Student: The target is a protein from a Caudoviricetes phage that contains a type IV Mrr restriction endonuclease domain. What kind of site does our nanobody face?

Tutor: A mostly helical surface with neighboring loops, where acidic and basic residues surround small hydrophobic patches.

Student: Here is the target sequence: MSKSKAKGTAFETLIVGYLKDTYPNVERRTLSGVHDKGDIAGTNKKLIWECKDHKTLNFSGWLKEAEVERGNANAEYGIVVAKRRGHGDAGAQYAVLTLEALVQLLKKAGLV

And the starting nanobody: EVQLVESGGGLVQAGGSLRLSCVASGIISSSSSTAWYRQPPGNERDWVATIFSDDPVYADSVKGRFTVSRDNAKNTLYLQMNSLEPEDTATYYCWDQLSGIWGQGTLVTVSS

A model of the two together, with the target as the first chain:
């Protein structure tokens, strides 16, 4: 737990730092409750964020985790933020959604 | 116009079973993300289950007791509820992620 948790915590901190320019109240979520609502709090009630820093990518499994968290939070979007090996900048990391979720976002953005 | 219509609600004794249906009318994408929610009397709407792509995902409170399934030929989503408890009393809604549309709800009352 110590090394894995420390690595995951560092990645969450990196992403929070990046998101602070957009969401001034963003912070890491302390997961001590009954229901998991994602790793990051303070953005928008419709969004949950699941951060993953693992050697092996598992988008299918991570998207299922994000869906549980989205449901628990009564949010609209569950977003996986995944560490991109060899890339240190927060904005260069993967942001992963299902195609359906992305299309819904594109509709709201007027790009359809 | 797209509409979702739930049915199958009613009064059932604790320990009993009930199957809810959600029929889509109009043009709905055969989206892989359709969900059940419930609203207990005097409380907020809670997520119950999602058909996420071809895999179901459940809230912890219903896992092992509820099963969500889909009949694409009938454009119908089902929620099989077993081992019902008084805490399951709620108005049950289906929700389609792509369209953002909610059904009108069907009331389930579980008596002790």
């Amino acid at each position: 737990m110590s090394k894995s948790k420390a690595k995951g915590t560092a990645f969450e901190t990196l992403i929070v730092g990046y998101l602070k320019d957009t969401y001034p109240n963003v912070e890491r979520r302390t997961l001590s409750g009954v229901h998991d609502k994602g790793d990051i709090a303070g953005t928008n009630k419709k969004l949950i964020w699941e951060c993953k820093d693992h050697k092996t990518l598992n988008f299918s499994g991570w998207l299922k985790e994000a869906e549980v968290e989205r449901g628990n939070a009564n949010a609209e979007y569950g977003i996986v933020v995944a560490k991109r090996r060899g890339h240190g900048d927060a904005g260069a990391q993967y942001a992963v959604l299902t195609l359906e979720a992305l299309v819904q976002l594109l509709k709201k953005a007027g790009l359809v | 116009e797209v509409q979702l219509v739930e049915s199958g609600g009613g009064l059932v004794q604790a320990g009993g079973s009930l199957r809810l249906s959600c029929v889509a009318s109009g043009i709905i994408s055969s989206s892989s993300s359709t969900a059940w929610y419930r609203q207990p009397p005097g409380n907020e709407r809670d997520w119950v289950a999602t058909i996420f792509s071809d895999d179901p995902v459940y809230a912890d409170s219903v896992k092992g007791r509820f099963t969500v399934s889909r009949d694409n030929a009938k454009n119908t989503l089902y929620l099989q509820m077993n081992s019902l408890e008084p805490e399951d009393t709620a108005t049950y809604y289906c929700w389609d992620q792509l369209s953002g549309i909610w059904g009108q709800g069907t009331l389930v009352t579980v008596s002790s």

How do they meet?

Tutor: All structures and outcomes here are predictions from a structural model, plausible but not verified by measurement. Numbering is sequential along each chain and follows no antibody scheme.

In the binder's CDR1, S31 and S33 hydrogen-bond to target E100. In CDR2, T50, F52, D55 and V57 cover the target helix bearing L63, K64, E67 and V68. In CDR3, W95 lies against target R70, Q97 reaches target Q104, and L98 rests on target E100 and V103. Framework residues Y37, R45 and W47 contribute too. Mutations are always in the binder, and each mutant is built on and compared with the incumbent, the best design so far.

Student: What does S31->T/S33->T/Q97->F do?

Tutor: It is predicted to be harmless but no improvement, so the starting design stays. T33 adds a side-chain hydrogen bond to target E100, while T31 loses the one serine made. F97 exchanges a backbone hydrogen bond to target Q104 for packing against target Y77, E100, A101 and Q104. Gains and losses may cancel.

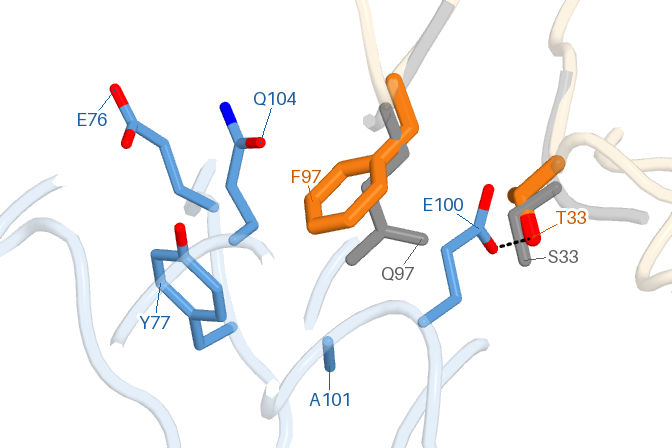
Q97->F and S33->T near target Y77, E100, A101 and Q104, with old side chains gray, new ones orange and target residues blue. Throughout, dashed lines are the polar contacts of just the one model drawn; the description keeps to bonds found in a majority of the models.

Student: What about S99->E?

Tutor: It is expected to enhance affinity, and this mutant becomes the incumbent. The CDR3 serine has no lasting contact, whereas the longer, negatively charged glutamate forms a salt bridge with target K107. That pairing seems to outweigh losses elsewhere, including the bridge from binder D55 to target K64.

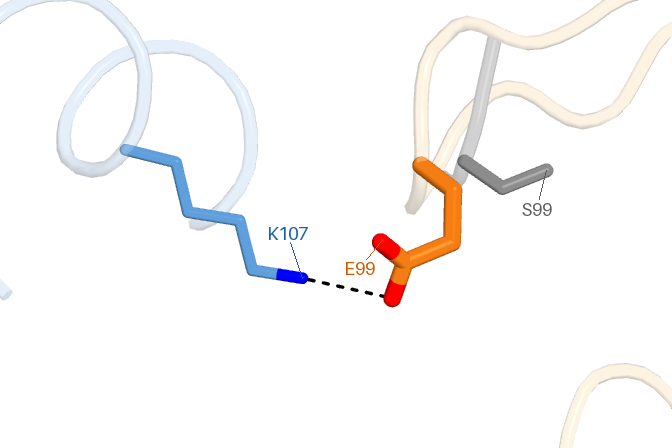
S99->E beside target K107.

Student: And Q97->F on its own?

Tutor: The modelled interaction gets weaker, so Q97 stays. In this incumbent, glutamine hydrogen-bonds to the backbone of target E76 and touches target A101. Phenylalanine cannot make that side-chain bond and settles against target R70 and E100. Binder F52 also loses contact with target L63 and T98, which may add to the cost.

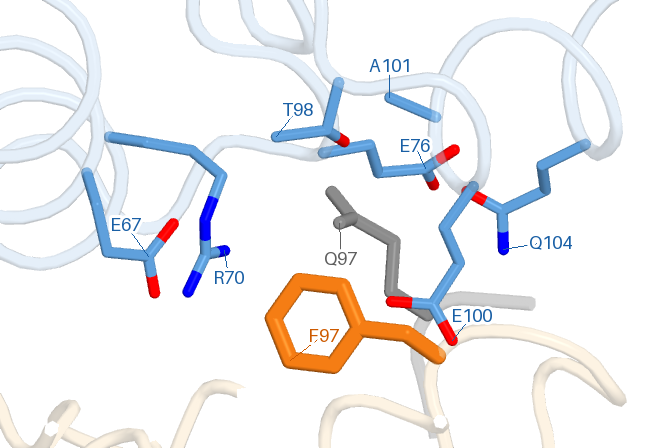
Q97->F among target R70, E76, E100, A101 and Q104.

Student: How does S32->K/V57->L fare?

Tutor: The pair is predicted to be helpful, and both mutations are carried forward. In CDR2, valine touches target K64 and V68, and the longer leucine reaches target E67 as well. Binder D55 regains its salt bridge. In CDR1, K32 keeps the backbone hydrogen bond to target E100 but loses serine's side-chain bond. Fuller packing at 57 is a plausible cause, though a positive charge near that glutamate could also help.

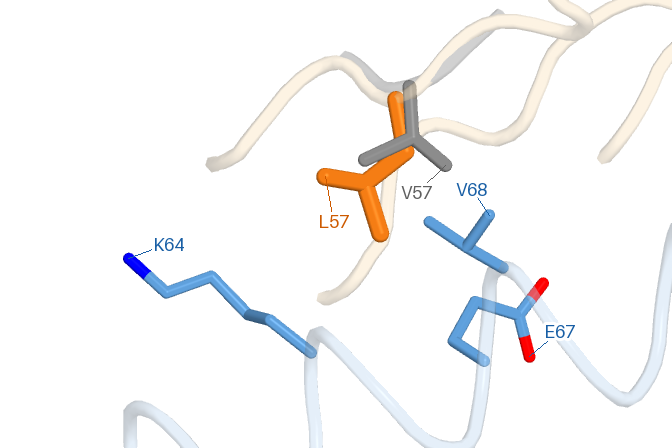
V57->L with target K64, E67 and V68.

Student: What does Q97->F do in this background?

Tutor: Here it is computed to be neutral, and the incumbent stands. Contact moves from target A101 to target E67 and R70, while binder W95 loses its hold on R70. One aromatic contact may simply replace another.

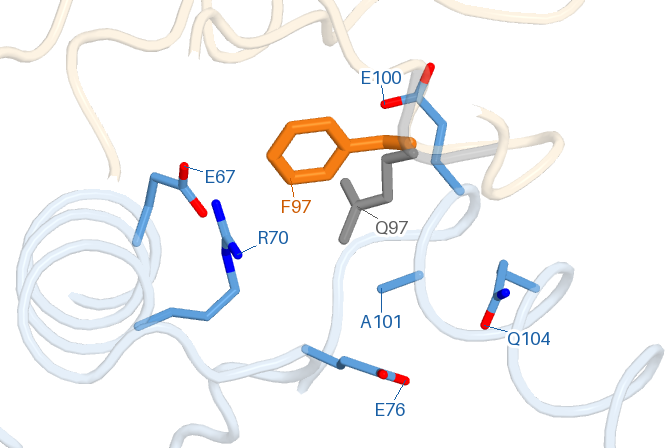
Q97->F amid target E67, R70, E100 and A101.

Student: What happens with F52->S?

Tutor: It is predicted to destabilize the complex greatly, and is dropped. The CDR2 phenylalanine nestles among target L63, K64, E67 and T98, a surface that serine is probably too small and polar to cover. The mutant cannot be placed reliably on the target, so its contacts are unknown.

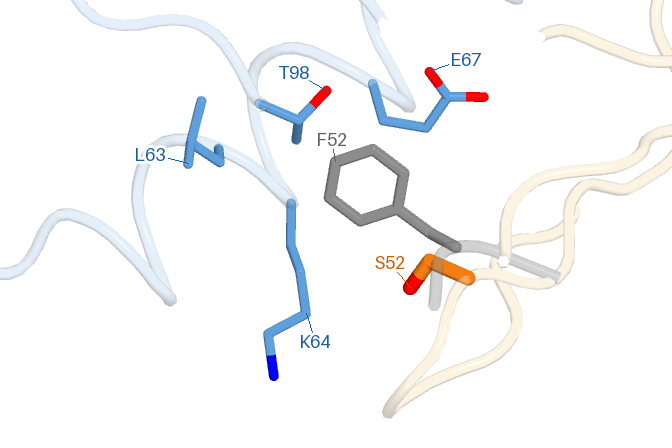
F52->S overlaid on the incumbent's pose, with target L63, K64, E67 and T98.

Student: And S33->T alone?

Tutor: Expected affinity hardly moves, so S33 stays. Threonine keeps the backbone hydrogen bond to target E100 and adds one through its hydroxyl. However, binder D96 now sits near that same glutamate, and repulsion may offset the gain.

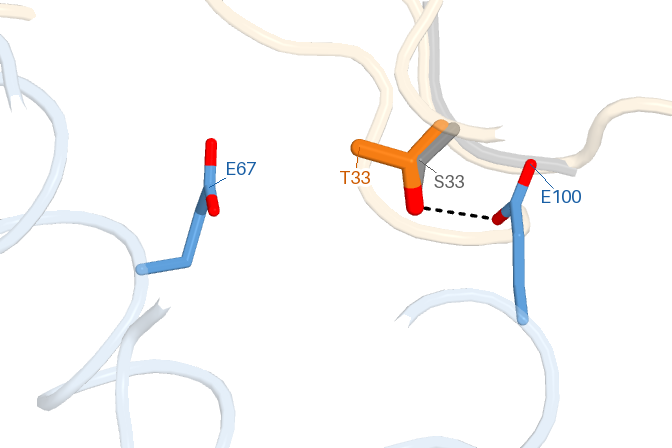
S33->T beside target E67 and E100.

Student: How about L57->Y?

Tutor: That is computed to be strongly unfavorable, and leucine remains. Tyrosine still touches target K64 and E67 but loses V68. Binder F52 and D55 also stop packing against target K64, and W95 against target R70. The bulky ring seems to fit poorly and disturb other contacts.

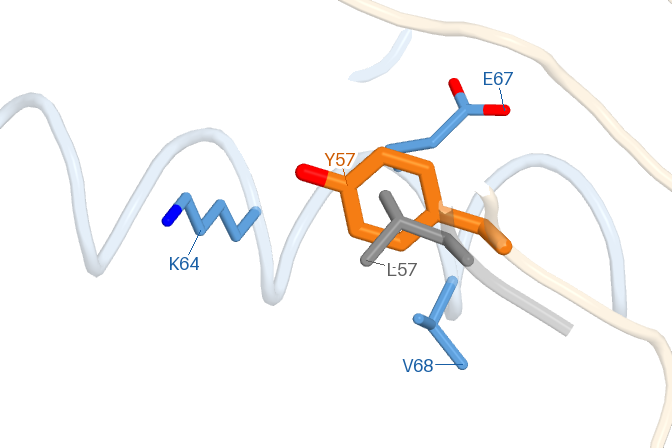
L57->Y with target K64, E67 and V68.

Student: What comes of T50->N/W95->Q?

Tutor: This mutant is expected to reduce affinity and is set aside. N50 preserves the hydrogen bond to target E67 but lacks threonine's packing there. Q95 makes no persistent contact, whereas tryptophan lies against target R70, as aromatic rings often do with arginine. Either loss could be responsible.

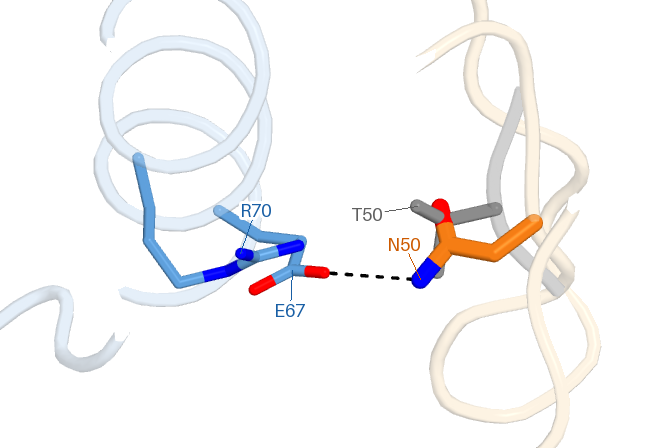
T50->N near target E67 and R70.

Student: And F52->H/L98->N/G100->Y?

Tutor: Together they are predicted to be very harmful, so none is kept. Polar residues replace F52 on its patch and L98 against target E100 and V103, while a large ring replaces a glycine that only grazes target Q104. The resulting pose is too uncertain to show which change matters.

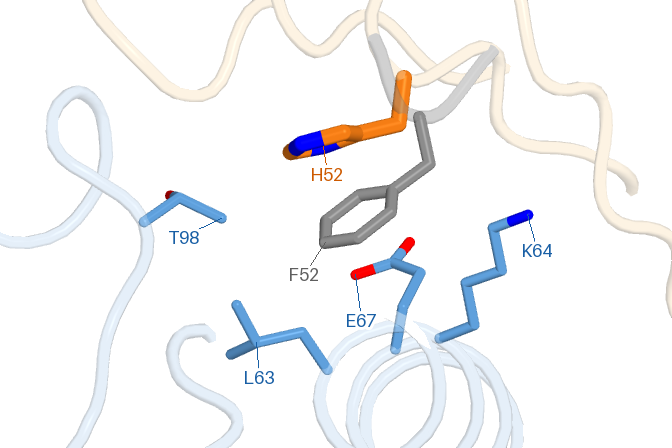
F52->H among target L63, K64, E67 and T98.

Student: What does S33->K/E99->Q do?

Tutor: The modelled interaction gets much weaker, and the incumbent holds. No trustworthy pose emerges, so the reasons are inferred. Neutral glutamine cannot keep the salt bridge to target K107, and lysine may be too long where the backbone of S33 bonds to target E100.

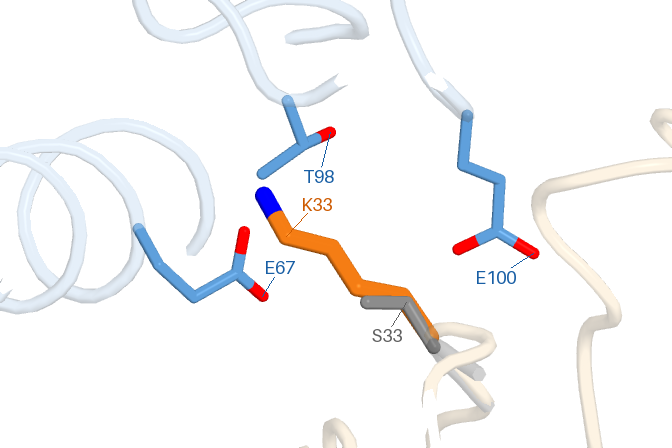
S33->K superimposed on the incumbent's pose, with target E67, T98 and E100.

Student: How does S33->H/D55->N compare?

Tutor: It is expected to reduce affinity sharply, and is also discarded. Asparagine removes the charge that D55 pairs with target K64, and histidine might crowd CDR1 near target E100. With the binder's placement again unresolved, contacts cannot confirm either idea.

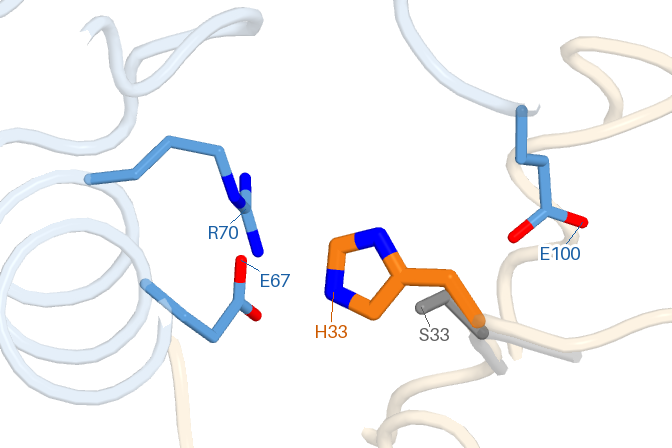
S33->H overlaid on the incumbent's pose, with target E67, R70 and E100.

Student: What about L57->Q?

Tutor: It is predicted to be harmful, so L57 stays. Glutamine retains contact with target E67 and V68 but loses K64. A polar amide probably suits the hydrocarbon portions of these side chains less well than leucine does.

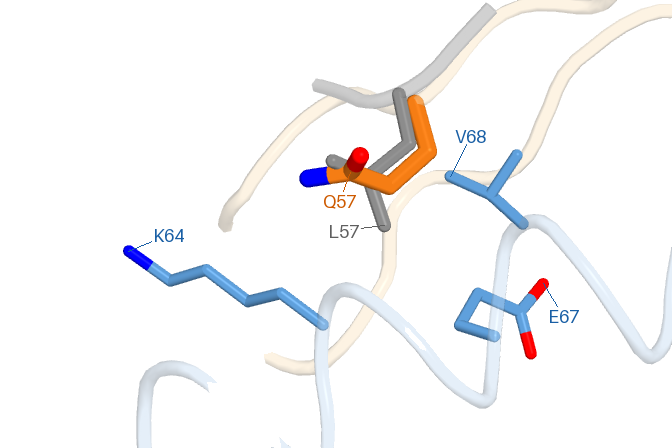
L57->Q beside target K64, E67 and V68.

Student: And S33->T/Q97->R/G100->D?

Tutor: This combination is predicted to stabilize the complex and becomes the incumbent. Where Q97 touches only target A101, R97 stretches across target Y77, E100 and A101, hydrogen-bonding to the target's Q104 and E76 backbone. Binder D100 rests against target Q104, which glycine merely brushes, and forms a salt bridge with target K108. T33 adds its hydroxyl bond to target E100.

These gains apparently outweigh the like charges brought together, R97 near target R70 and D100 near target E76. Since S33->T alone is neutral, the CDR3 changes probably matter, but their shares cannot be separated.

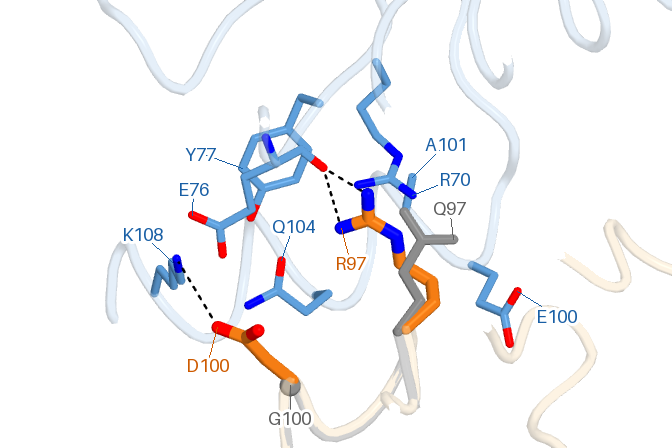
Q97->R and G100->D with target R70, E76, Y77, E100, A101, Q104 and K108.

Student: What happens with S31->D/L57->E?

Tutor: It is computed to be highly unfavorable and is not kept. D31 loses serine's hydrogen bond to target E100, and E57 holds only target V68, leaving K64 and E67. Binder F52 loses part of its packing too. Both mutations put an acid near a target glutamate, so repulsion is plausible at either position.

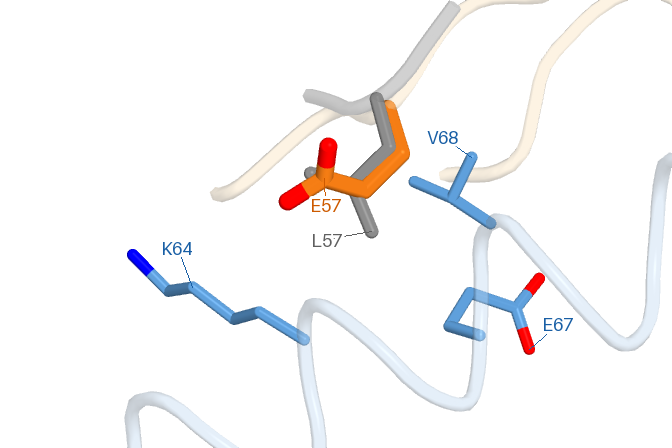
L57->E with target K64, E67 and V68.

Student: How does F52->S behave on this incumbent?

Tutor: The modelled interaction gets weaker, so phenylalanine stays. Serine maintains none of the ring's contacts with target L63, K64, E67 and T98. The penalty is less severe than before, perhaps because the added CDR3 contacts help hold the binder in place.

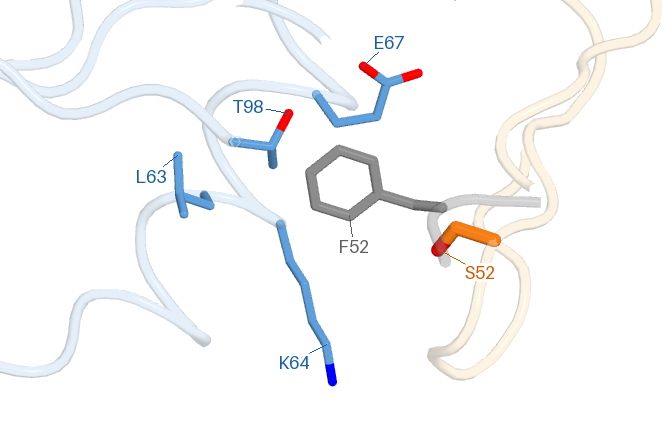
F52->S among target L63, K64, E67 and T98.

Student: And L98->F?

Tutor: It is predicted to be harmless, with no gain to displace the incumbent. Both side chains lie against target E100 and V103. The mutant loses the hydrogen bonds from S31 to target E100 and from R97 to target Q104, plus the bridge from E99 to target K107. The contacts do not explain why this costs so little.

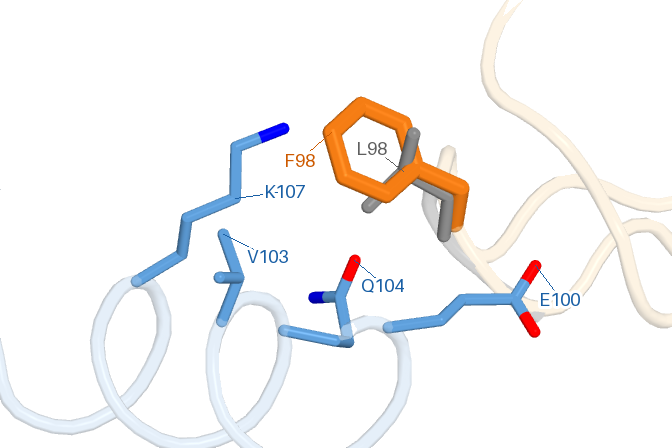
L98->F near target E100, V103, Q104 and K107.

Student: What about S31->R/F52->V?

Tutor: That pair is predicted to destabilize the complex and is rejected. Despite its complementary charge, R31 only skims target E100, where serine makes a hydrogen bond. V52 has no stable contact with the patch phenylalanine covers, suggesting that a hydrophobic residue also needs reach there. Either mutation may contribute.

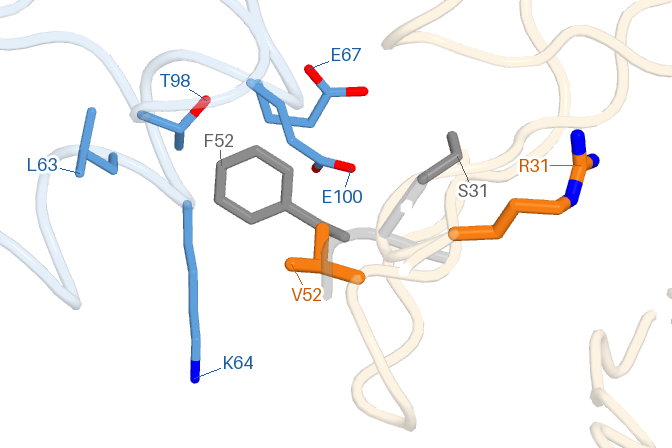
F52->V and S31->R with target L63, K64, E67, T98 and E100.

Student: Which design is best overall?

Tutor: The one carrying S32->K/S33->T/V57->L/Q97->R/S99->E/G100->D. Its modelled interaction is much stronger than the starting design's, and its interface is predicted with confidence.

Its sequence is: EVQLVESGGGLVQAGGSLRLSCVASGIISSSKTTAWYRQPPGNERDWVATIFSDDPLYADSVKGRFTVSRDNAKNTLYLQMNSLEPEDTATYYCWDRLEDIWGQGTLVTVSS

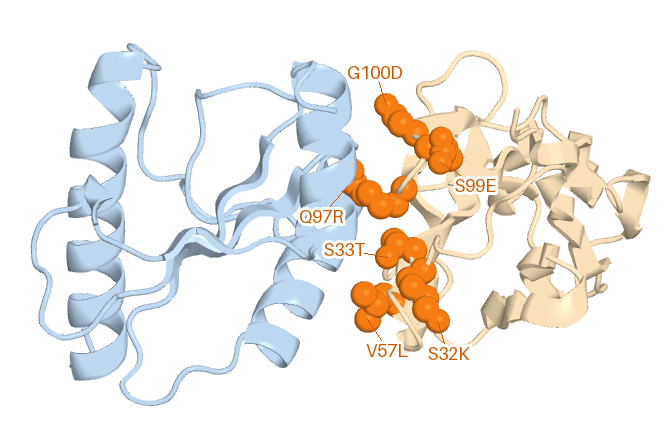
The whole final complex, with the target pale blue, the binder pale orange and side chains that differ from the start as orange spheres.

Student: So what does this target want from a binder?

Tutor: The predictions favor well-fitted hydrophobic side chains against the target helix from L63 to V68: phenylalanine at binder position 52 and a medium aliphatic residue such as leucine at 57. Around them, the favored design keeps T50 on target E67, D55 on target K64, and Y37 and W95 on target R70.

In CDR3, they favor glutamate at 99 facing target K107, and leucine or phenylalanine at 98 over target V103. Arginine at 97 and aspartate at 100, which pairs with target K108, are favored as part of a combination. Near target E100, small hydroxyl-bearing residues seem to suit binder positions 31 and 33.

They argue against serine at 52 and tyrosine or glutamine at 57, and phenylalanine at 97 brings no gain. Large or charged residues at 31 and 33, an acid at 57 and removing the acids at 55 or 99 also look risky, though that evidence comes only from combined mutations.